Side-chain changes in a minibinder for a YqiA/YcfP family hydrolase

The starting design is a helical minibinder of 94 residues, modelled against a YqiA/YcfP family alpha/beta fold hydrolase from Bacteroidales.

Target sequence, possibly a single domain: MKKILFLHGFFATGSCPMARALKEAFEGTAVVQTPDLPLHPKEALKEIRSIIDREQPGLLLGNSCGSFLAQMLAPVVGIPALLGNPYFMMTEFLKERIG

Starting design: MSKRKRKLKEILKKMVKENPPFESLVKNNPKMDPEELFLILSLARAFIKMAKAYFKAKDEGKSYEEIEEILKEIAKEEEEKFLEELEEIEEEEQ

Co-folded model of the target and the binder:
Amino acid sequence: MKKILFLHGFFATGSCPMARALKEAFEGTAVVQTPDLPLHPKEALKEIRSIIDREQPGLLLGNSCGSFLAQMLAPVVGIPALLGNPYFMMTEFLKERIG
Amino acid sequence: MSKRKRKLKEILKKMVKENPPFESLVKNNPKMDPEELFLILSLARAFIKMAKAYFKAKDEGKSYEEIEEILKEIAKEEEEKFLEELEEIEEEEQ
């Protein structure tokens, strides 16, 4: 089954409305992991890197601050990312390798 | 309830009809600002379509360039839909 790692944004948690919408939409077809992330970016990156090593998701989804984390990690871990911001409708595809 | 808020609730009902998994989120968050919920679900709608298209295209063996073009098309369509919905909401305020 396909694995997706969703990185929530500022003031959100792993059980925020978007995280729940994604889990429901993919029920039975993909595993959507929506961990609670530490507020401090270095701690969040370490936790996300640990989850990636363990779960090996095929796609990262980042919302707001989570999109920043996904953008930093995608080229390092070789996993593509979709980046979004609900206050500006900007959805971008990042290749797993930038150069 | 303002005309803007009434229009937002109409749009949210339509989103739920088109995306049944959104129903529990709308029902379980009755106190959330309808505009905030609209923004969240609009992005979720786009993520769902793009993620499904990504995995489908990857399973078909498409190149990164082909996948990028597919996802750009979907993102553009979702952005246009979002902007049209925003215009409907703003017209109710005028």

The binder's third helix supplies much of the interface, laying Leu43, Phe47, Met50, Tyr54 and Phe55 across a largely hydrophobic surface of target strands and loops. Its second helix rests on the target helix that includes Pro17 and Ala25, and its fourth meets the region around target Phe93. The structures and binding effects described here, however plausible, are computed rather than measured. Residues belong to the binder unless assigned to the target, and each variant is compared with the reference, the best design so far.

The first variant changes Asn29 to Asp, Met50 to Val and Phe55 to Asp. Asn29 grazes target Pro17, Met50 lies on target Leu82 and Thr91, and Phe55 covers target Lys2, Ile4 and Leu59. Modeling suggests that the binder loses much of its affinity. No reliable pose emerges. Putting a carboxylate on a hydrophobic patch at position 55 is a likely cost, though the changes are not separated.

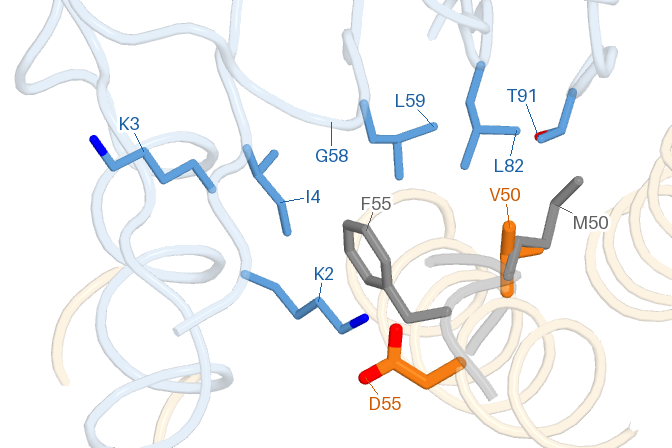
Phe55 to Asp and Met50 to Val, laid onto the earlier pose near target Ile4, Leu59 and Leu82, with old side chains gray, new ones orange and target residues blue. Here and below, any dashes link polar atoms that lie close in one sampled model; the text follows the consensus of the predictions, so the two can differ.

The next variant pairs Leu43 to Gln with Phe55 to Asp. Leu43 sits against target Met18, Gly84, Asn85 and Pro86. When binding is evaluated, the pair is predicted to hurt it severely. The binder cannot be placed with confidence. Both changes make nonpolar contacts polar, and with Asp55 present again, the effect of Gln43 is unknown.

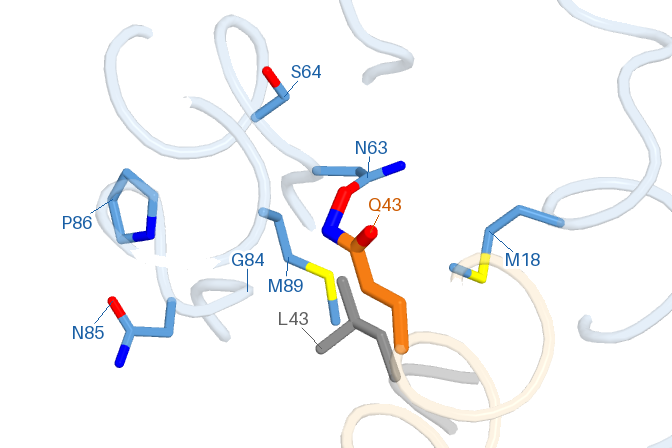
Leu43 to Gln beside target Met18, Gly84, Asn85 and Pro86.

Tyr54 to Lys replaces a ring that rests on target Leu59, Pro80 and Phe93. Under this change, predicted binding is far worse. There is no dependable pose to inspect, but a flexible, charged chain is probably a poor substitute for a broad ring among these nonpolar residues.

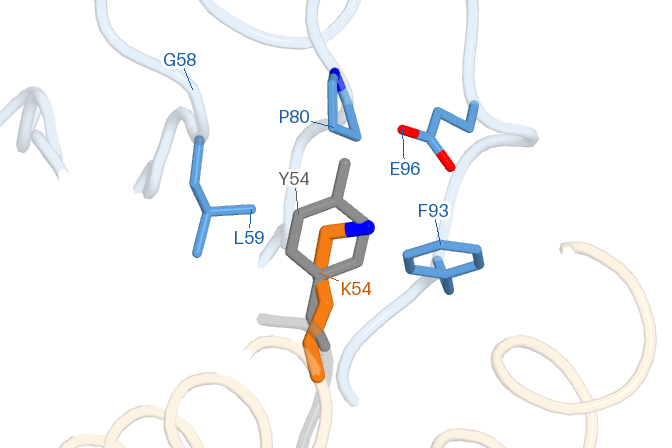
Tyr54 to Lys among target Leu59, Pro80 and Phe93.

Leu39 to Arg comes with Lys72 to Gln. Leu39 touches target Tyr87, while Lys72 has no lasting contact. Modeling suggests that the binder gains affinity, and this variant becomes the reference. Arg39 lies along both Pro86 and Tyr87 of the target, and Gln72 stays out of the interface. Arginine's longer reach may suit this loop, although neither change is tested alone.

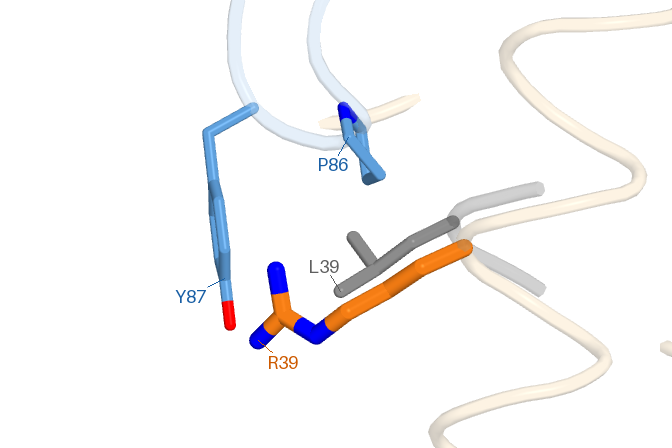
Leu39 to Arg next to target Pro86 and Tyr87.

Tyr54 to Arg, Glu68 to Leu and Leu71 to Val all alter residues that touch target Phe93. In the computed evaluation, the combination hurts binding. Arg54 keeps only target Pro80, Leu68 makes no stable contact, and Val71 just brushes target Leu82. Tyr64 and Ile67 also leave target Phe93, and Leu43 leaves target Met89. The cluster around the target's ring seems to come apart, and a new hydrogen bond from Arg39 to the backbone of target Pro86 does not compensate.

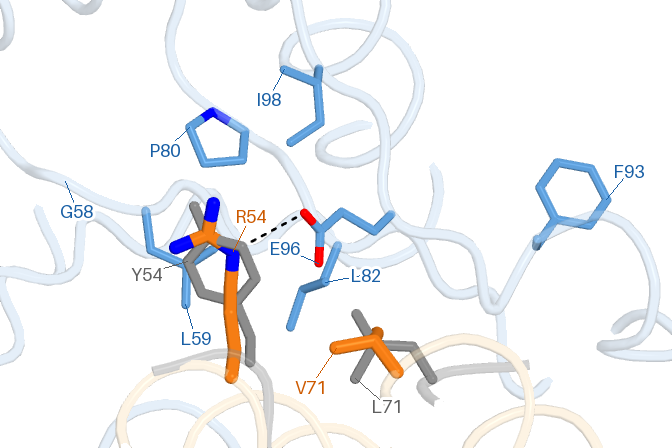
Tyr54 to Arg and Leu71 to Val near target Pro80, Leu82 and Phe93.

Another variant combines Asn29 to Leu, Ala44 to Glu and Asp59 to Ile. In the reference, Asn29 has no steady partner, Ala44 lightly touches target Met18, Ala21 and Leu22, and Asp59 forms a salt bridge with target Lys2. Under these changes, binding is expected to be far worse. No trustworthy pose is found. Burying a charge at position 44 and removing the salt bridge are both plausible causes.

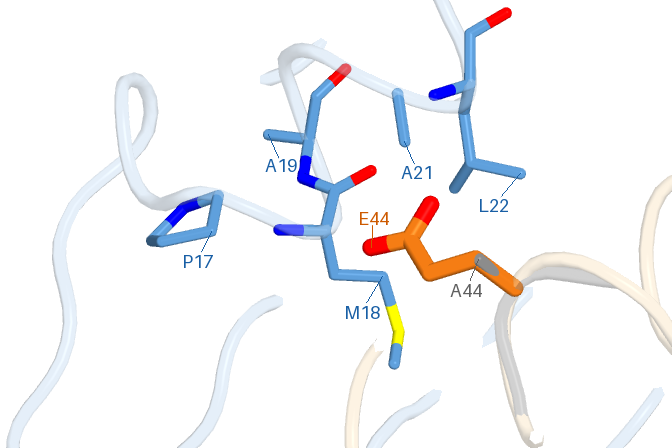
Ala44 to Glu, laid onto the earlier pose beside target Met18, Ala21 and Leu22.

Glu79 to Arg reverses a charge on the fourth helix, at a position with no regular target contact. Modeling suggests that the binder retains about the same affinity, and the change is not kept. Arg79 forms a hydrogen bond to the backbone of target Phe88, which perhaps gains little over bonding to water.

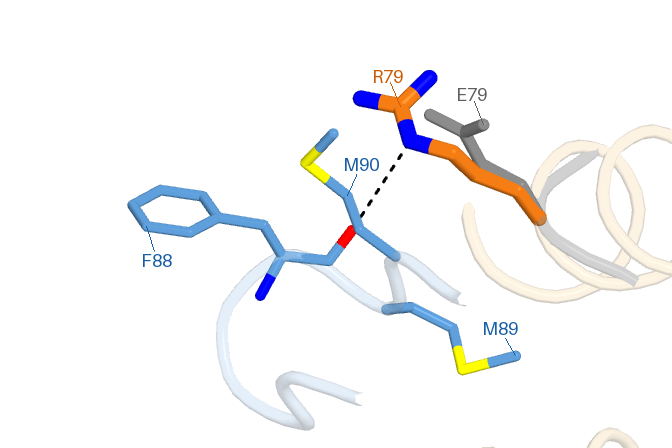
Glu79 to Arg near target Phe88, Met89 and Met90.

Phe47 to Asp is tried with Leu71 to Phe. Phe47 lies on the target strand at Leu82, Leu83 and Gly84, and Leu71 meets target Phe93. Evaluation predicts that the pair greatly harms binding. The variant has no convincing pose. A charge in the hydrophobic center of the site is the likelier cause, but crowding by Phe71 cannot be excluded.

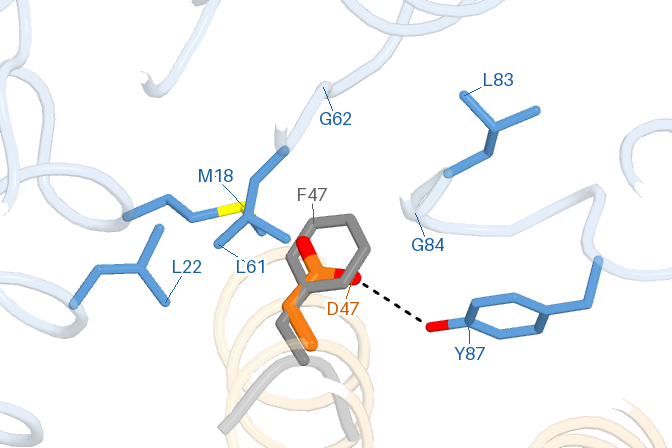
Phe47 to Asp among target Met18, Leu22, Leu61, Leu83 and Gly84.

Phe22 to Gln changes a second-helix residue that leans on target Ala21. With glutamine here, modelled binding is worse. Gln22 holds no steady contact, and Arg39 loses target Tyr87. The ring may help seat the binder's helices as well as touch the target.

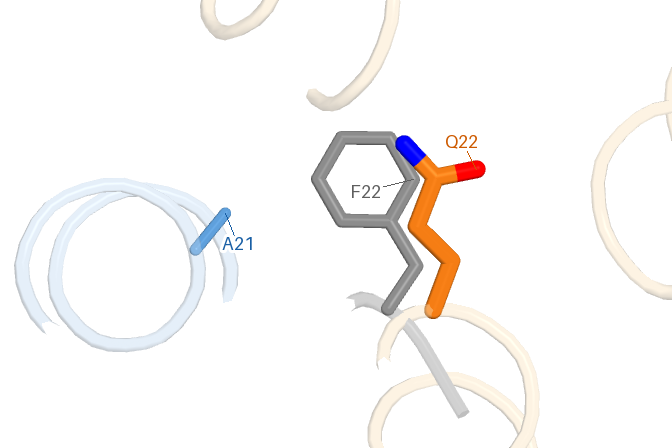
Phe22 to Gln opposite target Ala21.

Pro21 to Asn, Arg39 to Lys and Ala44 to Gly come together. Pro21 contacts target Glu24 and Ala25, Arg39 lies on target Pro86 and Tyr87, and Ala44 skims the target helix. Modeling suggests a loss of affinity. Asn21 keeps the same partners, but Lys39 disengages and Gly44 only grazes target Met18. Leu43 also loses target Met89, and Ile48 loses target Phe26. Reduced packing and a more flexible helix could both contribute.

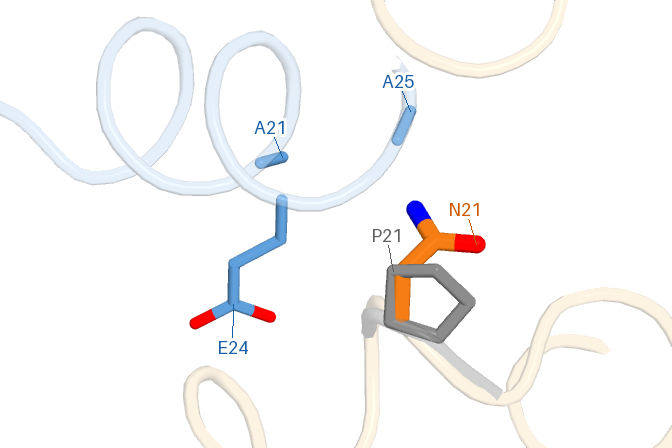
Pro21 to Asn beside target Ala21, Glu24 and Ala25.

The next variant carries Leu43 to Thr, Ala51 to Ser and Glu79 to Arg. Leu43 touches target Met18, Gly84 through Pro86, and Met89. Ala51 meets target Phe26, and Glu79 has no steady partner. On evaluation, the set is predicted to help binding, and all three changes pass into the reference. Thr43 keeps only target Met18, Ser51 stays on target Phe26, and Arg79 rests on target Phe88. Phe47 now also reaches target Leu22, Leu61 and Met89, so a smaller residue at 43 may let the ring settle deeper. Arg79 made little difference alone, but the contributions here remain unresolved.

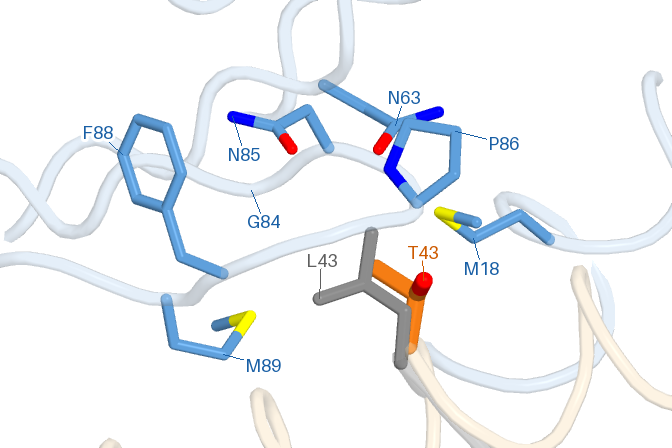
Leu43 to Thr near target Met18, Gly84, Pro86 and Met89.

Tyr64 to Ala removes a ring that touches target Phe93 and Lys95. Under this change, predicted binding is essentially unaffected, and the reference keeps tyrosine. Ala64 contacts target Lys95 and Ile98, which suggests that this loop can accommodate a small side chain too.

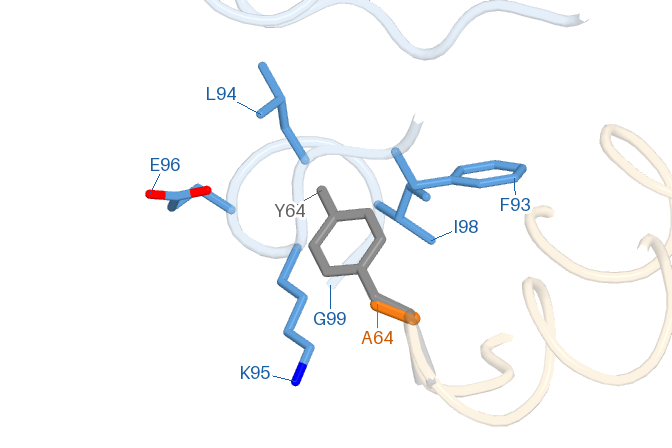
Tyr64 to Ala beside target Phe93, Lys95 and Ile98.

Lys14 to Arg is paired with Ile40 to Leu. Lys14 lies outside the interface, while Ile40 sits on target Pro17 and Met18. Modeling suggests that the binder loses affinity. Leu40 has the same partners and Arg14 still has none, so the contacts do not explain the result.

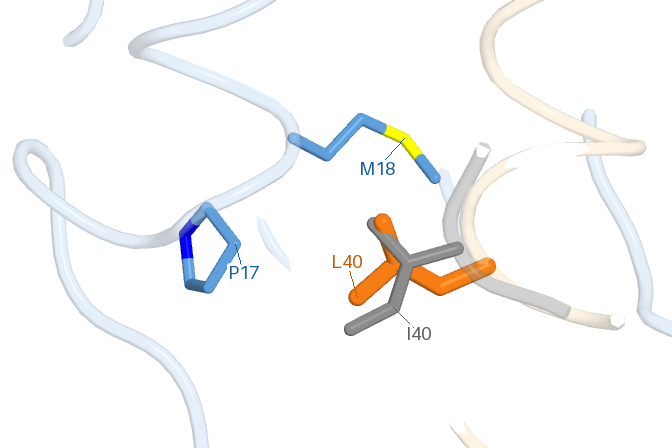
Ile40 to Leu against target Pro17 and Met18.

Leu25 to Ile moves the branch point of a side chain lying on target Pro17, Arg20 and Ala21. The computed evaluation shows it helping binding, and the variant becomes the reference. Ile25 touches the same residues. A closer fit of shape is possible, but the contacts alone give no reason.

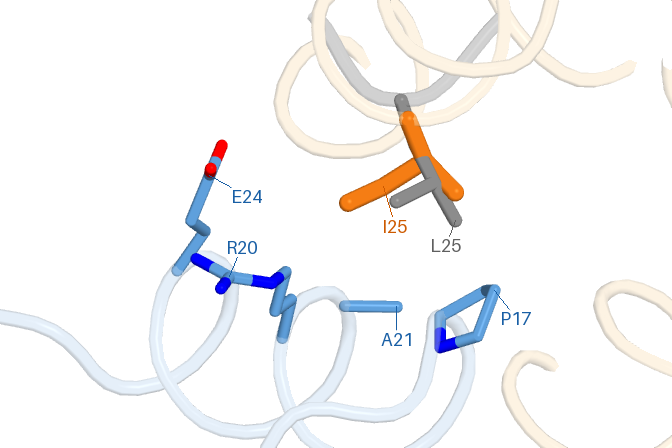
Leu25 to Ile against target Pro17, Arg20 and Ala21.

Ala44 to Leu, Ala46 to Val and Phe55 to Leu all fall on the third helix. Ala44 skims target Met18, Ala21 and Leu22, Ala46 meets target Met89, and Phe55 covers target Lys2, Ile4 and Leu59. Under these changes, expected binding is far worse. Leu44 presses on the target helix, Val46 adds target Thr91, and neighbors gain contacts on the same target strand. Leu55 keeps target Lys2, adding a backbone hydrogen bond, but trades target Ile4 and Leu59 for Phe26. Meanwhile Phe22, Ile25 and Ile40 lose target Ala21, Arg20 and Pro17, respectively. Bulk at 44 may wedge the helices apart, and losing the ring at 55 may add to the cost.

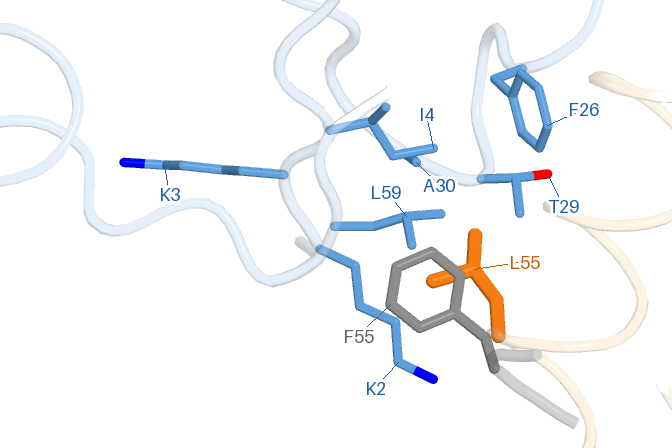
Phe55 to Leu among target Lys2, Ile4, Phe26 and Leu59.

Phe47 to Tyr comes with Glu68 to Gln. Phe47 fills a pocket that includes target Met18, Leu22, Leu61, Leu83 and Met89, and Glu68 lies on target Phe93. Modeling suggests lower affinity. Tyr47 hydrogen bonds to the backbone of target Gly62 and Gly84 but loses target Leu22, Asn63, Leu83 and Met89, while Gln68 hardly reaches target Phe93. Nearby contacts also shift, with Ala46 and Met50 leaving target Met89. The new bonds may not repay burying a hydroxyl, though Gln68 could share the cost.

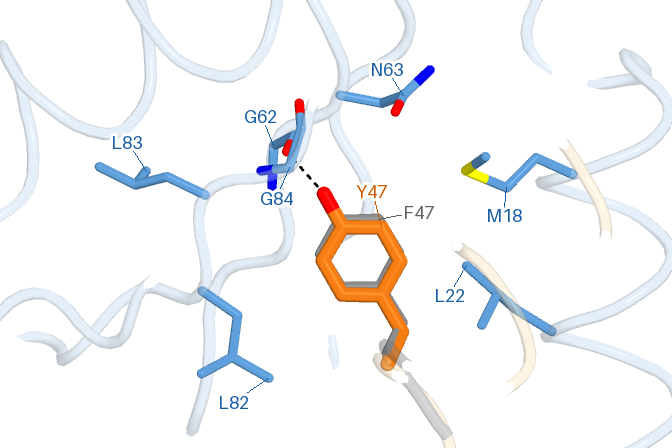
Phe47 to Tyr near target Met18, Leu22, Gly62 and Gly84.

The best design overall is the one that introduced Leu25 to Ile. It also carries Leu39 to Arg, Leu43 to Thr, Ala51 to Ser, Lys72 to Gln and Glu79 to Arg. It is predicted to bind far better than the start, with a confidently modelled interface. In that model Ser24 hydrogen bonds to target Glu24, while neither Arg39 nor Arg79 is among the steady contacts.

Final design: MSKRKRKLKEILKKMVKENPPFESIVKNNPKMDPEELFRILSTARAFIKMSKAYFKAKDEGKSYEEIEEILQEIAKEEREKFLEELEEIEEEEQ

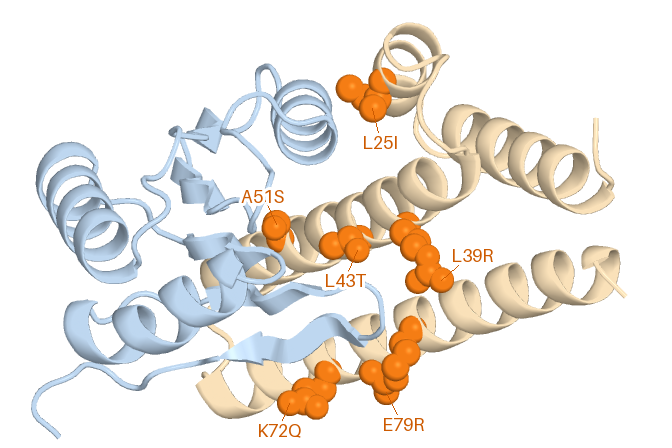
The whole final complex, with the target pale blue, the binder pale orange and the side chains that differ from the start as orange spheres.

The predictions favor a binder that presents aromatic rings along its third helix: Phe47 in the pocket around target Met18 and Leu61, Tyr54 between target Leu59, Pro80 and Phe93, and Phe55 over target Ile4 and Leu59. Around these, they favor Phe22 and Ile25 against the target helix. Thr43, Ser51 and Arg39 are supported only in combination with other changes, as is keeping Ile40, a small Ala44, the Asp59 salt bridge, and Glu68 and Leu71 on target Phe93. Positions 64 and 79 appear more tolerant. The predictions argue against charges on the hydrophobic face and against giving up ring packing, even where a variant gains hydrogen bonds in return.